Side-chain substitutions in a minibinder against an Aspergillus DUF636 domain protein

The target is a DUF636 domain protein from Aspergillus, with the sequence: MVVGGCFCGKIRVEYNGEPLISALCHCYDCRKLTGTLFTYSFVVHKADLKITGSPKEVAKRADSGNHIKNYFCSDCGTPIYGHKITASGTPEEITILRAGVFDDLEFLDRHRPKAEIYRLGRVKWMCPLEGADQFIGMPPLP

The starting minibinder has the sequence: GEELEGAIFRRQWNLDNLIDAFFFVLKEYERKAEYAESDEDLEELTREYGDAFEELVEKYQEQFPEFIEAAAAYIAAGNGPKLKALLRRYR

Folding the sequences together gives this model.
């Protein structure tokens, strides 16, 4: 089990599982949601995740028509997690968790990104991450 | 069974992400093309983004042959509005 939270400590994150996907995302929405050039995120099962506190929701309809809900600390602004919402709901409870909320660097080092997604959004002066597969979008599941 | 349910989820996951990738490539191309300073710059941009569309086509054509066939036709025709309509219809 690994723990983390927001900058001010009001949101606590506990995770007990292995990420399905560990990735850097260069998409436009990630840059705007965080004010950084990319995100480092885990795709995880919601059942492995416990969030304590009251993160605030911001919802945006993606260009594809999906509803995307992101959650952040309303006091300090730290982005915590997000997920897509379909009309019928998700068959699997999948959450996109911001990796930077975790305190344990050994955990983060063990789960370094295996993928860079939306790679066309990577700024020209950044090199591709060595060892990471390079995708235009999300990687397919097997 | 559980194996069938898992396969259905993975297929929908892949389709949703493929649609998002097409929208991303199209939107990024449109943003950058608006600011192209020369015909040469625009031609290089068009080639780069054409290659990106082709990569998506090659990667997914076996899994989603009908969707990819339609998308590739609109890409070849330069028909952004029809491509966007296709992407929304498959949602």
């Amino acid at each position: 089990m690994v723990v983390g939270g927001c900058f001010c400590g009001k949101i606590r994150v506990e995770y007990n599982g292995e990420p399905l996907i560990s990735a850097l995302c260069h998409c436009y929405d990630c840059r705007k949601l965080t004010g950084t050039l990319f995100t480092y995120s885990f795709v995880v099962h919601k059942a492995d995740l416990k969030i304590t506190g009251s993160p605030k929701e911001v919802a945006k309809r993606a260009d594809s028509g999906n509803h995307i809900k992101n959650y952040f600390c309303s006091d300090c602004g730290t982005p915590i997690y997000g997920h897509k919402i379909t009309a019928s709901g998700t068959p699997e409870e999948i959450t996109i968790l911001r990796a930077g909320v975790f305190d344990d660097l050994e955990f983060l080092d063990r789960h370094r990104p295996k993928a860079e997604i939306y790679r066309l959004g990577r700024v020209k002066w950044m090199c591709p991450l060595e060892g990471a597969d390079q995708f235009i979008g999300m990687p397919p599941l097997p | 069974g559980e194996e069938l349910e898992g396969a259905i989820f993975r297929r929908q996951w892949n389709l949703d992400n493929l649609i998002d990738a097409f929208f991303f490539v199209l939107k990024e191309y449109e943003r950058k093309a608006e600011y192209a300073e020369s015909d040469e710059d625009l031609e290089e941009l068009t080639r780069e983004y054409g290659d990106a569309f082709e990569e998506l086509v090659e990667k997914y054509q076996e899994q989603f042959p009908e969707f990819i066939e339609a998308a590739a036709a609109y890409i070849a025709a330069g028909n952004g509005p029809k491509l966007k309509a296709l992407l929304r219809r498959y949602r």

All structures here are computed, and every statement about binding is a prediction drawn from the modeled interface, not a measurement.

The first mutant carries E28D, in the binder's first helix, where Glu28 grazes the target's Tyr28. Where E28D is made, the binder's predicted affinity climbs. The new Asp28 lies lightly against target Leu120 and Gly121. It keeps the negative charge on a side chain one carbon shorter, which may fit this spot more easily, though such faint contacts explain little. This mutant becomes the baseline, the design on which further substitutions are made.

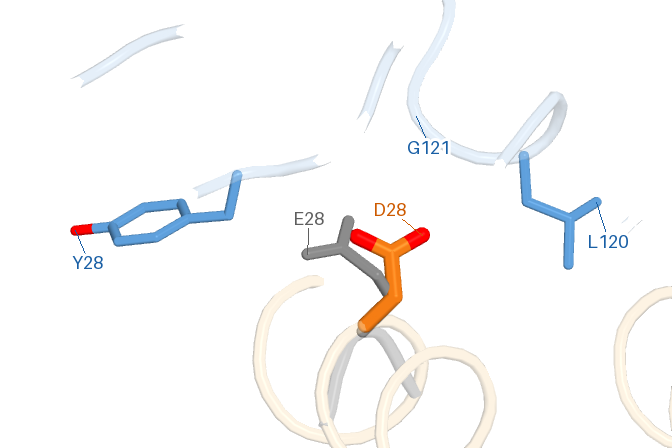
E28D beside target Tyr28, Leu120 and Gly121, with the old side chain in gray, the new one in orange and target residues in blue. Each close-up shows one of several predicted models, with close polar atoms joined by dashes; the text counts only contacts that most of the models share.

R10L+A21R changes two positions in the same helix. Binder Arg10 brushes target Pro142, and Ala21 sits just within reach of target Tyr118 and Gly137. With this pair, predicted binding comes out far weaker than for the baseline. The mutant cannot be placed reliably on the target, so there are no new contacts to read. A long, charged arginine may not fit where alanine did, but the loss of Arg10 could also be responsible. The baseline stays.

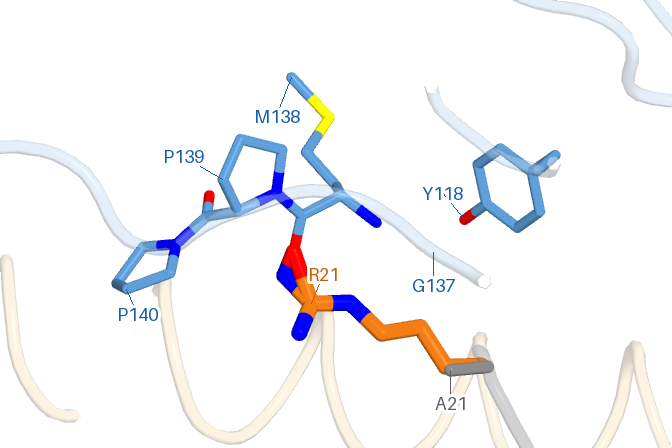
A21R with target Tyr118 and the stretch from Gly137 to Pro140.

W13Q+F24M replaces two aromatic residues of the first helix. Binder Trp13 rests on target Leu141, and Phe24 on target Tyr118 and Leu120. Given these substitutions, the mutant is expected to fall short of the baseline in binding. Gln13 only skims target Thr86, Glu92 and Leu141, while Met24 meets target Cys27 and Tyr118 but misses Leu120. Binder Asn17 also parts from target Met138. Flexible chains probably cover these nonpolar surfaces less well than broad rings do. Neither substitution is kept.

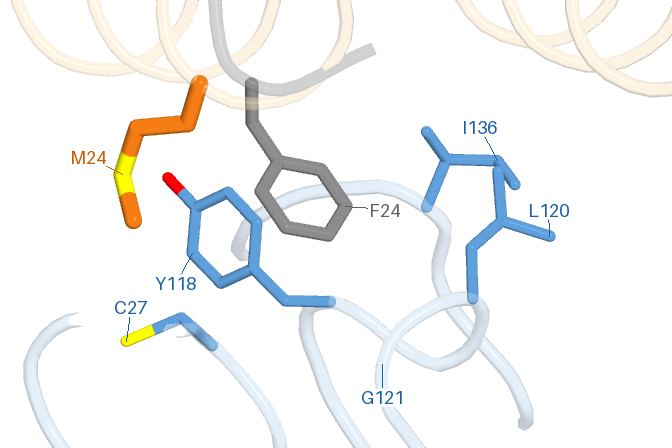
F24M among target Cys27, Tyr118, Leu120, Gly121 and Ile136.

F24Q+Y49K alters binder Phe24, which lies against target Tyr118 and Leu120, and Tyr49 of the second helix, which also leans on Leu120. Grafting the pair onto the baseline loosens its predicted grip on the target. Gln24 retains only Tyr118, Lys49 finds no lasting partner, and binder Lys32 loses its hydrogen bond to the Leu120 backbone. Taking both rings away from an exposed leucine is a plausible cost, and the pair is dropped.

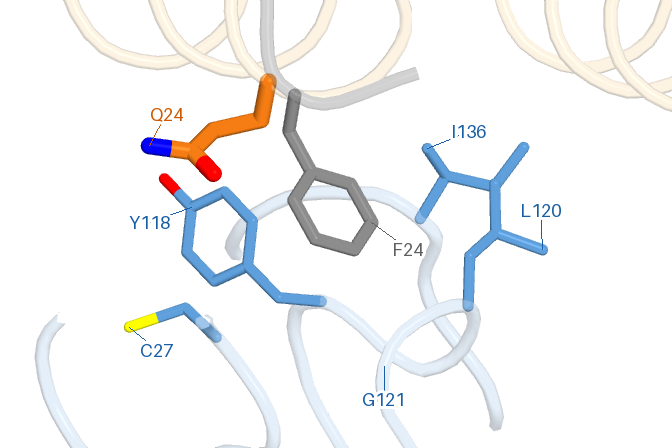
F24Q with target Cys27, Tyr118, Leu120, Gly121 and Ile136.

R10V+D20W+V25Y spans much of the first helix. Binder Arg10 grazes target Pro142, and Val25 grazes target Leu120 and Ile136. Between them, binder Asp20 hydrogen-bonds to target Ser64 and Asn66 and forms a salt bridge with Lys84. This mutant is classified as strongly affinity-reducing in the prediction and is discarded.

Its new contacts look generous. Val10 meets target Leu141, Trp20 spreads over target Asn66, His67, Ile68 and Lys84, and Tyr25 lies against target Tyr118, Leu120 and Ile136, hydrogen-bonding to the backbone of the latter two. Yet the polar network of Asp20 is gone, and binder Phe24 loses Leu120. Added bulk probably cannot replace well-matched charges and hydrogen bonds, although the three substitutions cannot be judged separately.

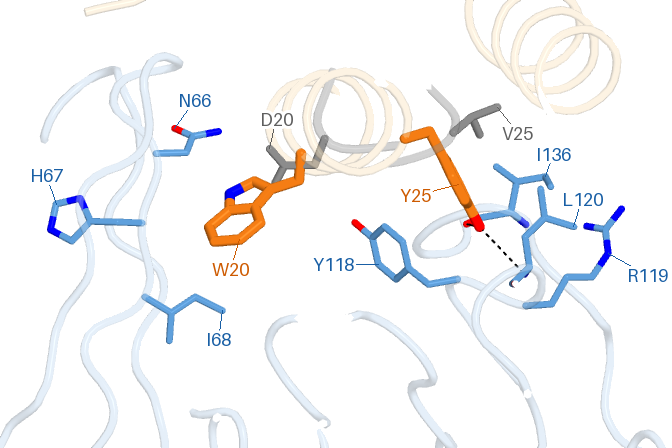
D20W and V25Y with target Asn66, His67, Ile68, Tyr118, Arg119, Leu120 and Ile136.

D16N removes the charge from binder Asp16, a first-helix residue resting on target Thr86. Predicted binding after D16N is on par with that of the baseline. Asn16 keeps Thr86 and hydrogen-bonds to target Asn66 and Lys84, but binder Gln12 and Arg91 lose hydrogen bonds to target Ser88 and the Ser64 backbone, respectively. Gains and losses may cancel, and the baseline is unchanged.

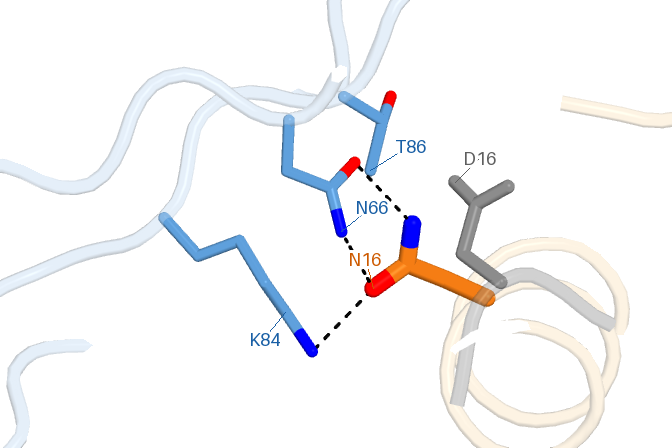
D16N near target Asn66, Lys84 and Thr86.

F24E puts an acid in place of binder Phe24, the ring against target Tyr118 and Leu120. Where this substitution is made, the modeled affinity slips. Glu24 still touches Tyr118 and accepts a hydrogen bond from the backbone of target Tyr28, but it leaves Leu120. Because the substitution stands alone, it shows that position 24 itself matters. As with methionine and glutamine, the likely shortcoming is poorer coverage of the leucine. Phe24 stays.

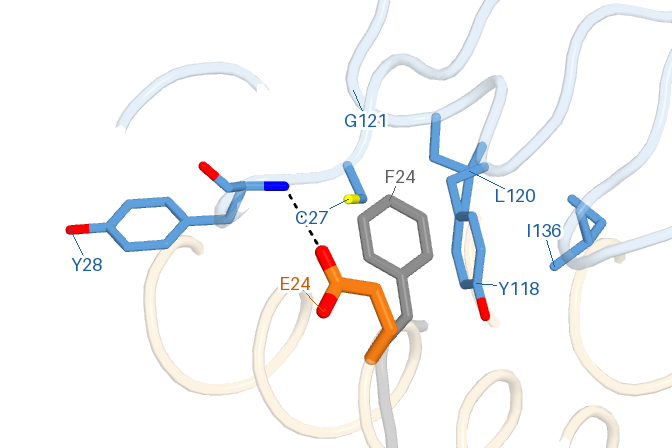
F24E with target Cys27, Tyr28, Tyr118, Leu120, Gly121 and Ile136.

E48Y+Y49T shifts a tyrosine one place along the second helix. Binder Glu48 brushes target Leu120, and Tyr49 sits firmly against it. With this pair, computed binding comes out about equal to the baseline. Thr49 makes no persistent contact, but Tyr48 now covers Leu120, so one ring may be standing in for the other. The pair is not adopted.

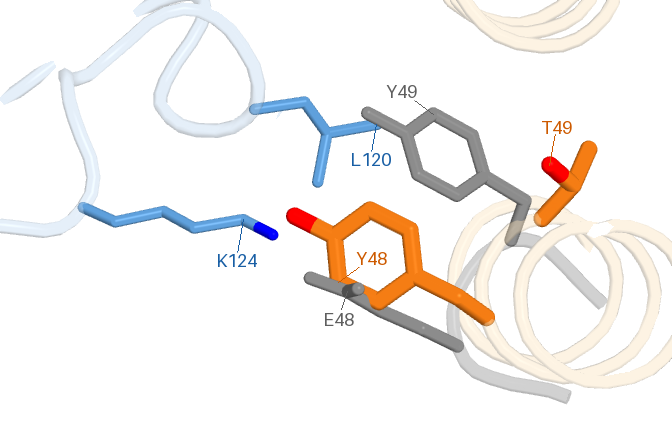
E48Y and Y49T near target Leu120 and Lys124.

Q12N shortens binder Gln12, which hydrogen-bonds from the first helix to target Ser88. Given Q12N, the mutant is expected to equal the baseline in binding. Asn12 still touches Ser88 but without the hydrogen bond, suggesting that this bond, often lost in earlier mutants, is worth little. The baseline keeps Gln12.

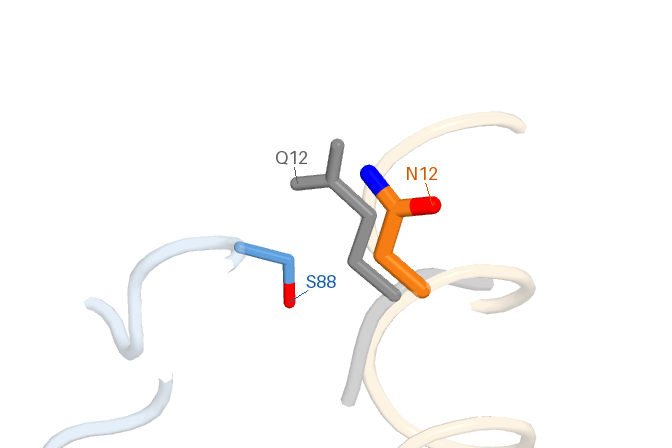
Q12N beside target Ser88.

F9E+W13Y changes neighboring turns of the first helix, where binder Phe9 lies on target Thr90 and Pro91, and Trp13 on target Leu141. Grafting both onto the baseline leaves its predicted grip essentially unchanged. Glu9 has no stable partner, while Tyr13 holds on to Leu141 and binder Phe24 gains target Cys27. On this baseline Phe9 appears dispensable, and a smaller ring seems adequate at position 13. Neither substitution is carried forward.

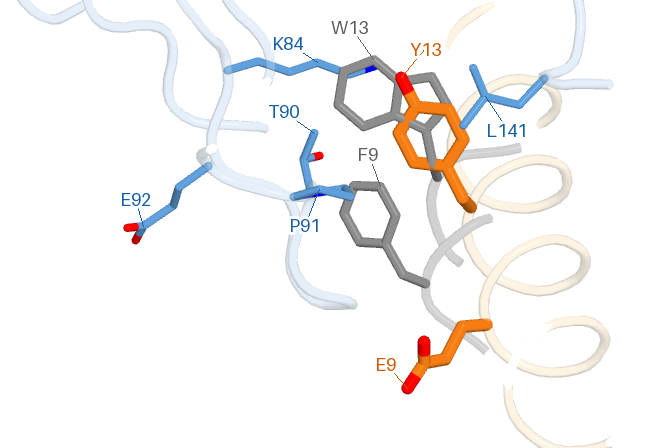
W13Y and F9E with target Lys84, Thr90, Pro91, Glu92 and Leu141.

D16N+F67L revisits binder Asp16, on target Thr86, together with Phe67, a third-helix residue that makes no regular contact with the target. The prediction classifies this mutant as affinity-enhancing. Asn16 stays on Thr86, and Leu67 remains away from the interface. The gains appear elsewhere: binder Phe9 reaches target Leu141, and Trp13 meets target Met138 and hydrogen-bonds to the Pro139 backbone. Meanwhile binder Asn14 and Asn17 let go of target Pro140 and Lys84, respectively.

Since D16N alone made little difference, the benefit seems to require F67L, by itself or in combination. A change in packing within the binder may reseat its first helix. Both substitutions enter the baseline.

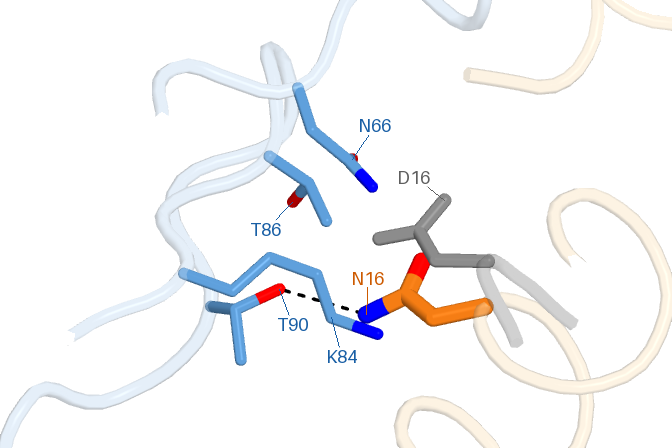
D16N with target Asn66, Lys84, Thr86 and Thr90.

R31N+R88T replaces two binder arginines. Arg31, in the first helix, lies along target Tyr28, and Arg88, in the fourth, hydrogen-bonds to the backbone of target Asp63. Predicted binding after these substitutions is far worse than that of the baseline. Neither Asn31 nor Thr88 keeps hold of the target, and binder Arg91 no longer rests against target Asn66. The shorter side chains probably cannot span the gaps that arginine bridges, though either could account for most of the loss. Both arginines stay.

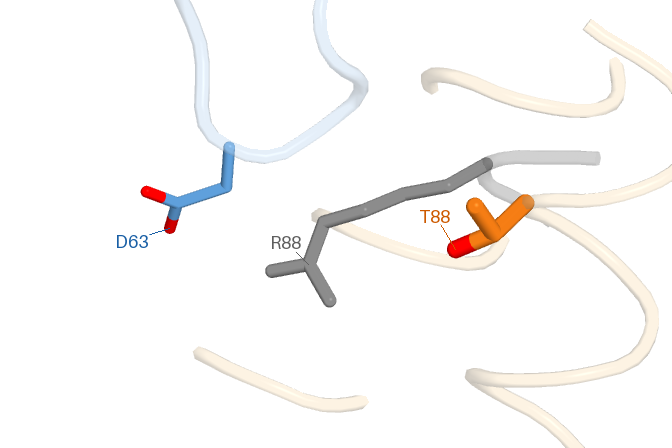
R88T near target Asp63.

G6A adds a methyl group to binder Gly6, early in the first helix and clear of the target. Where G6A is made, the computed affinity is preserved. Ala6 is also clear of the target. Alanine generally suits helices better than glycine does, but no advantage shows here, and the baseline stands.

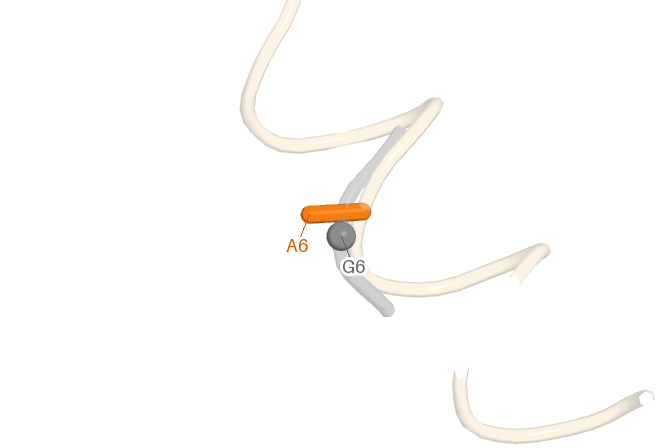
G6A, with no target residue near enough to be drawn.

G1N changes Gly1 at the binder's amino terminus, which has no regular partner on the target. With G1N, predicted binding comes out about level with the baseline. Asn1 finds no partner either, which likely explains the indifference, and it is not kept.

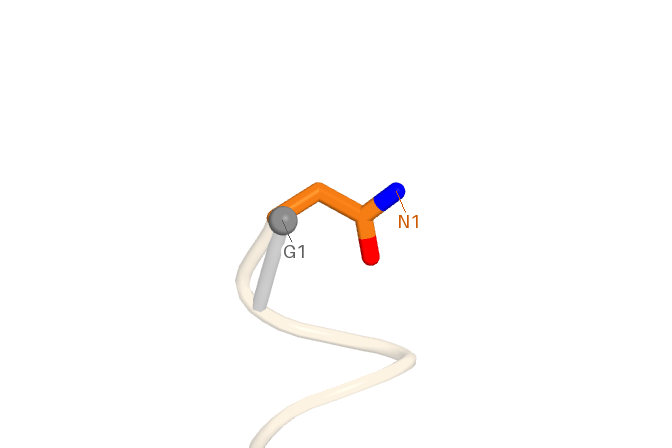
G1N, with no target residue within drawing range.

F24L+R91V alters binder Phe24, on target Tyr118 and Leu120, and the terminal Arg91, which lies along the target loop from Ser64 to Asn66 and hydrogen-bonds to Asn66 and the Ser64 backbone. Given this pair, the mutant is expected to bind less well than the baseline. Leu24 keeps only Tyr118, so even a nonpolar replacement misses Leu120. Val91 touches Ser64, but its side chain cannot hydrogen-bond. Binder Trp13 also loses target Pro139 and Pro140, while Arg10 gains target Leu141 and Pro142. Both substitutions plausibly contribute to the decline, and both are dropped.

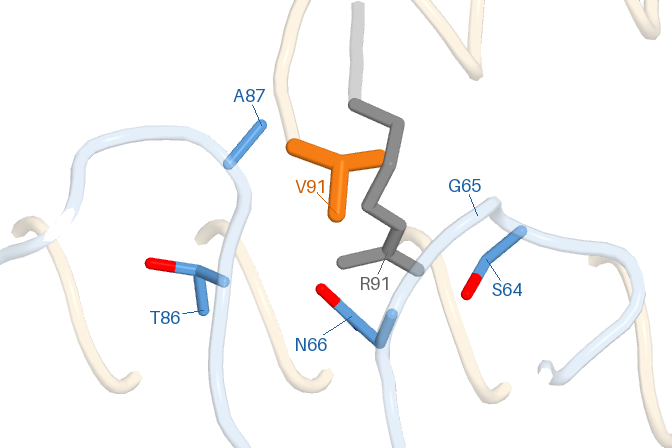
R91V with target Ser64, Gly65, Asn66, Thr86 and Ala87.

E2R+Y49H+K59Q involves the first two helices. Binder Glu2 is out of contact with the target, Tyr49 leans on target Leu120, and Lys59 skims target Phe135, Met138 and Pro140. Grafting all three onto the baseline improves its predicted grip. Arg2 stays out of contact, His49 only grazes Leu120, and Gln59 only grazes Pro140. Elsewhere, binder Phe24 gains target Tyr28 and Val25 settles onto Leu120, although binder Lys27 loses its salt bridge with target Asp63 and ends up near the like-charged target Lys60. A smaller residue at 49 may let the first helix sit closer, but the contacts do not single out a cause. All three join the baseline.

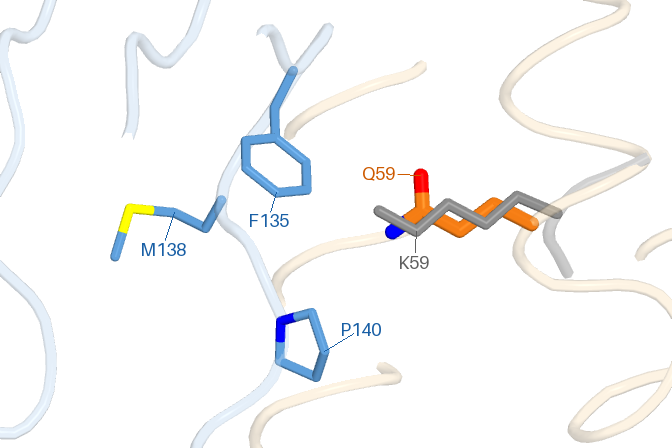
K59Q beside target Phe135, Met138 and Pro140.

W13Y+K32E+Y60F changes binder Trp13, which now lies against target Ile94, Met138, Pro140 and Leu141 and hydrogen-bonds to the Pro139 backbone. It also changes binder Lys32, hydrogen-bonded to the backbone of target Leu120, and Tyr60, which brushes target Met138. This mutant is classified as affinity-reducing in the prediction. Tyr13 keeps only Leu141, Glu32 and Phe60 lose touch with the target, and binder Phe24 trades target Tyr28 for Cys27. W13Y was tolerated earlier alongside F9E, when Trp13 was less engaged, so it may cost more now. Alternatively, the loss may stem from Y60F or from Glu32, which cannot donate a hydrogen bond as lysine does. None is kept.

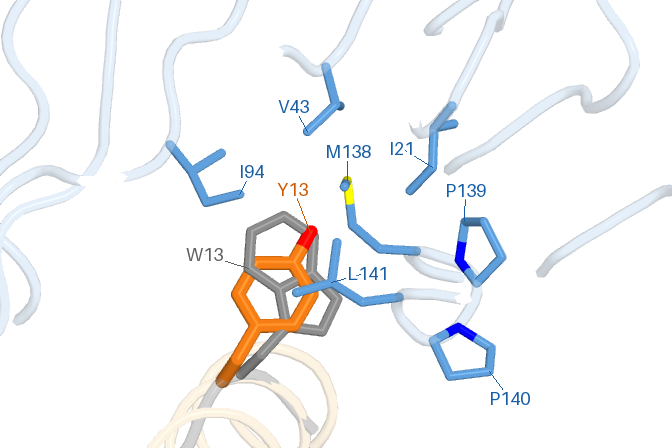
W13Y with target Ile21, Val43, Ile94 and the stretch from Met138 to Leu141.

The best design overall therefore carries E2R+D16N+E28D+Y49H+K59Q+F67L. It has a confidently modeled interface and is predicted to bind far better than the starting design. Its sequence is: GRELEGAIFRRQWNLNNLIDAFFFVLKDYERKAEYAESDEDLEELTREHGDAFEELVEQYQEQFPELIEAAAAYIAAGNGPKLKALLRRYR

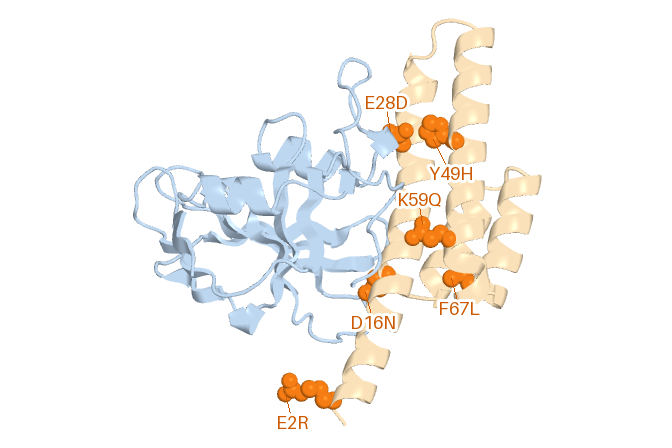
The final complex, with the target in pale blue, the binder in pale orange and the side chains that differ from the start as orange spheres.

For this target, the predictions favor a first helix that matches both nonpolar and polar patches. Binder position 24 has the clearest preference, for phenylalanine against target Tyr28, Tyr118 and Leu120; every mutant replacing it fares worse. Nearby, aspartate is favored over glutamate at binder position 28, and in the final model it hydrogen-bonds to target Tyr28. Binder position 13 appears to need an aromatic ring, with tryptophan covering target Ile94 and the tail from Met138 to Leu141. The second helix adds Ala52 and Leu56 against target Ile136, and Glu55 paired with target Arg119, though these positions are untested.

On the polar side, the predictions favor keeping binder Asp20 among target Ser64, Asn66 and Lys84. They also favor long, basic side chains at binder positions 31, 32, 88 and 91, reaching target Tyr28, the Leu120 backbone and the loop from Asp63 to Asn66. This support comes from combined substitutions, as does the caution against replacing binder Arg10 or adding bulk at 21 and 25. Binder positions 1, 6 and 12 tolerate the small changes tried, and position 49 need not be tyrosine. The changes to avoid are those that uncover target Leu120, shorten the binder's far-reaching arginines, or trade a matched polar network for bulk.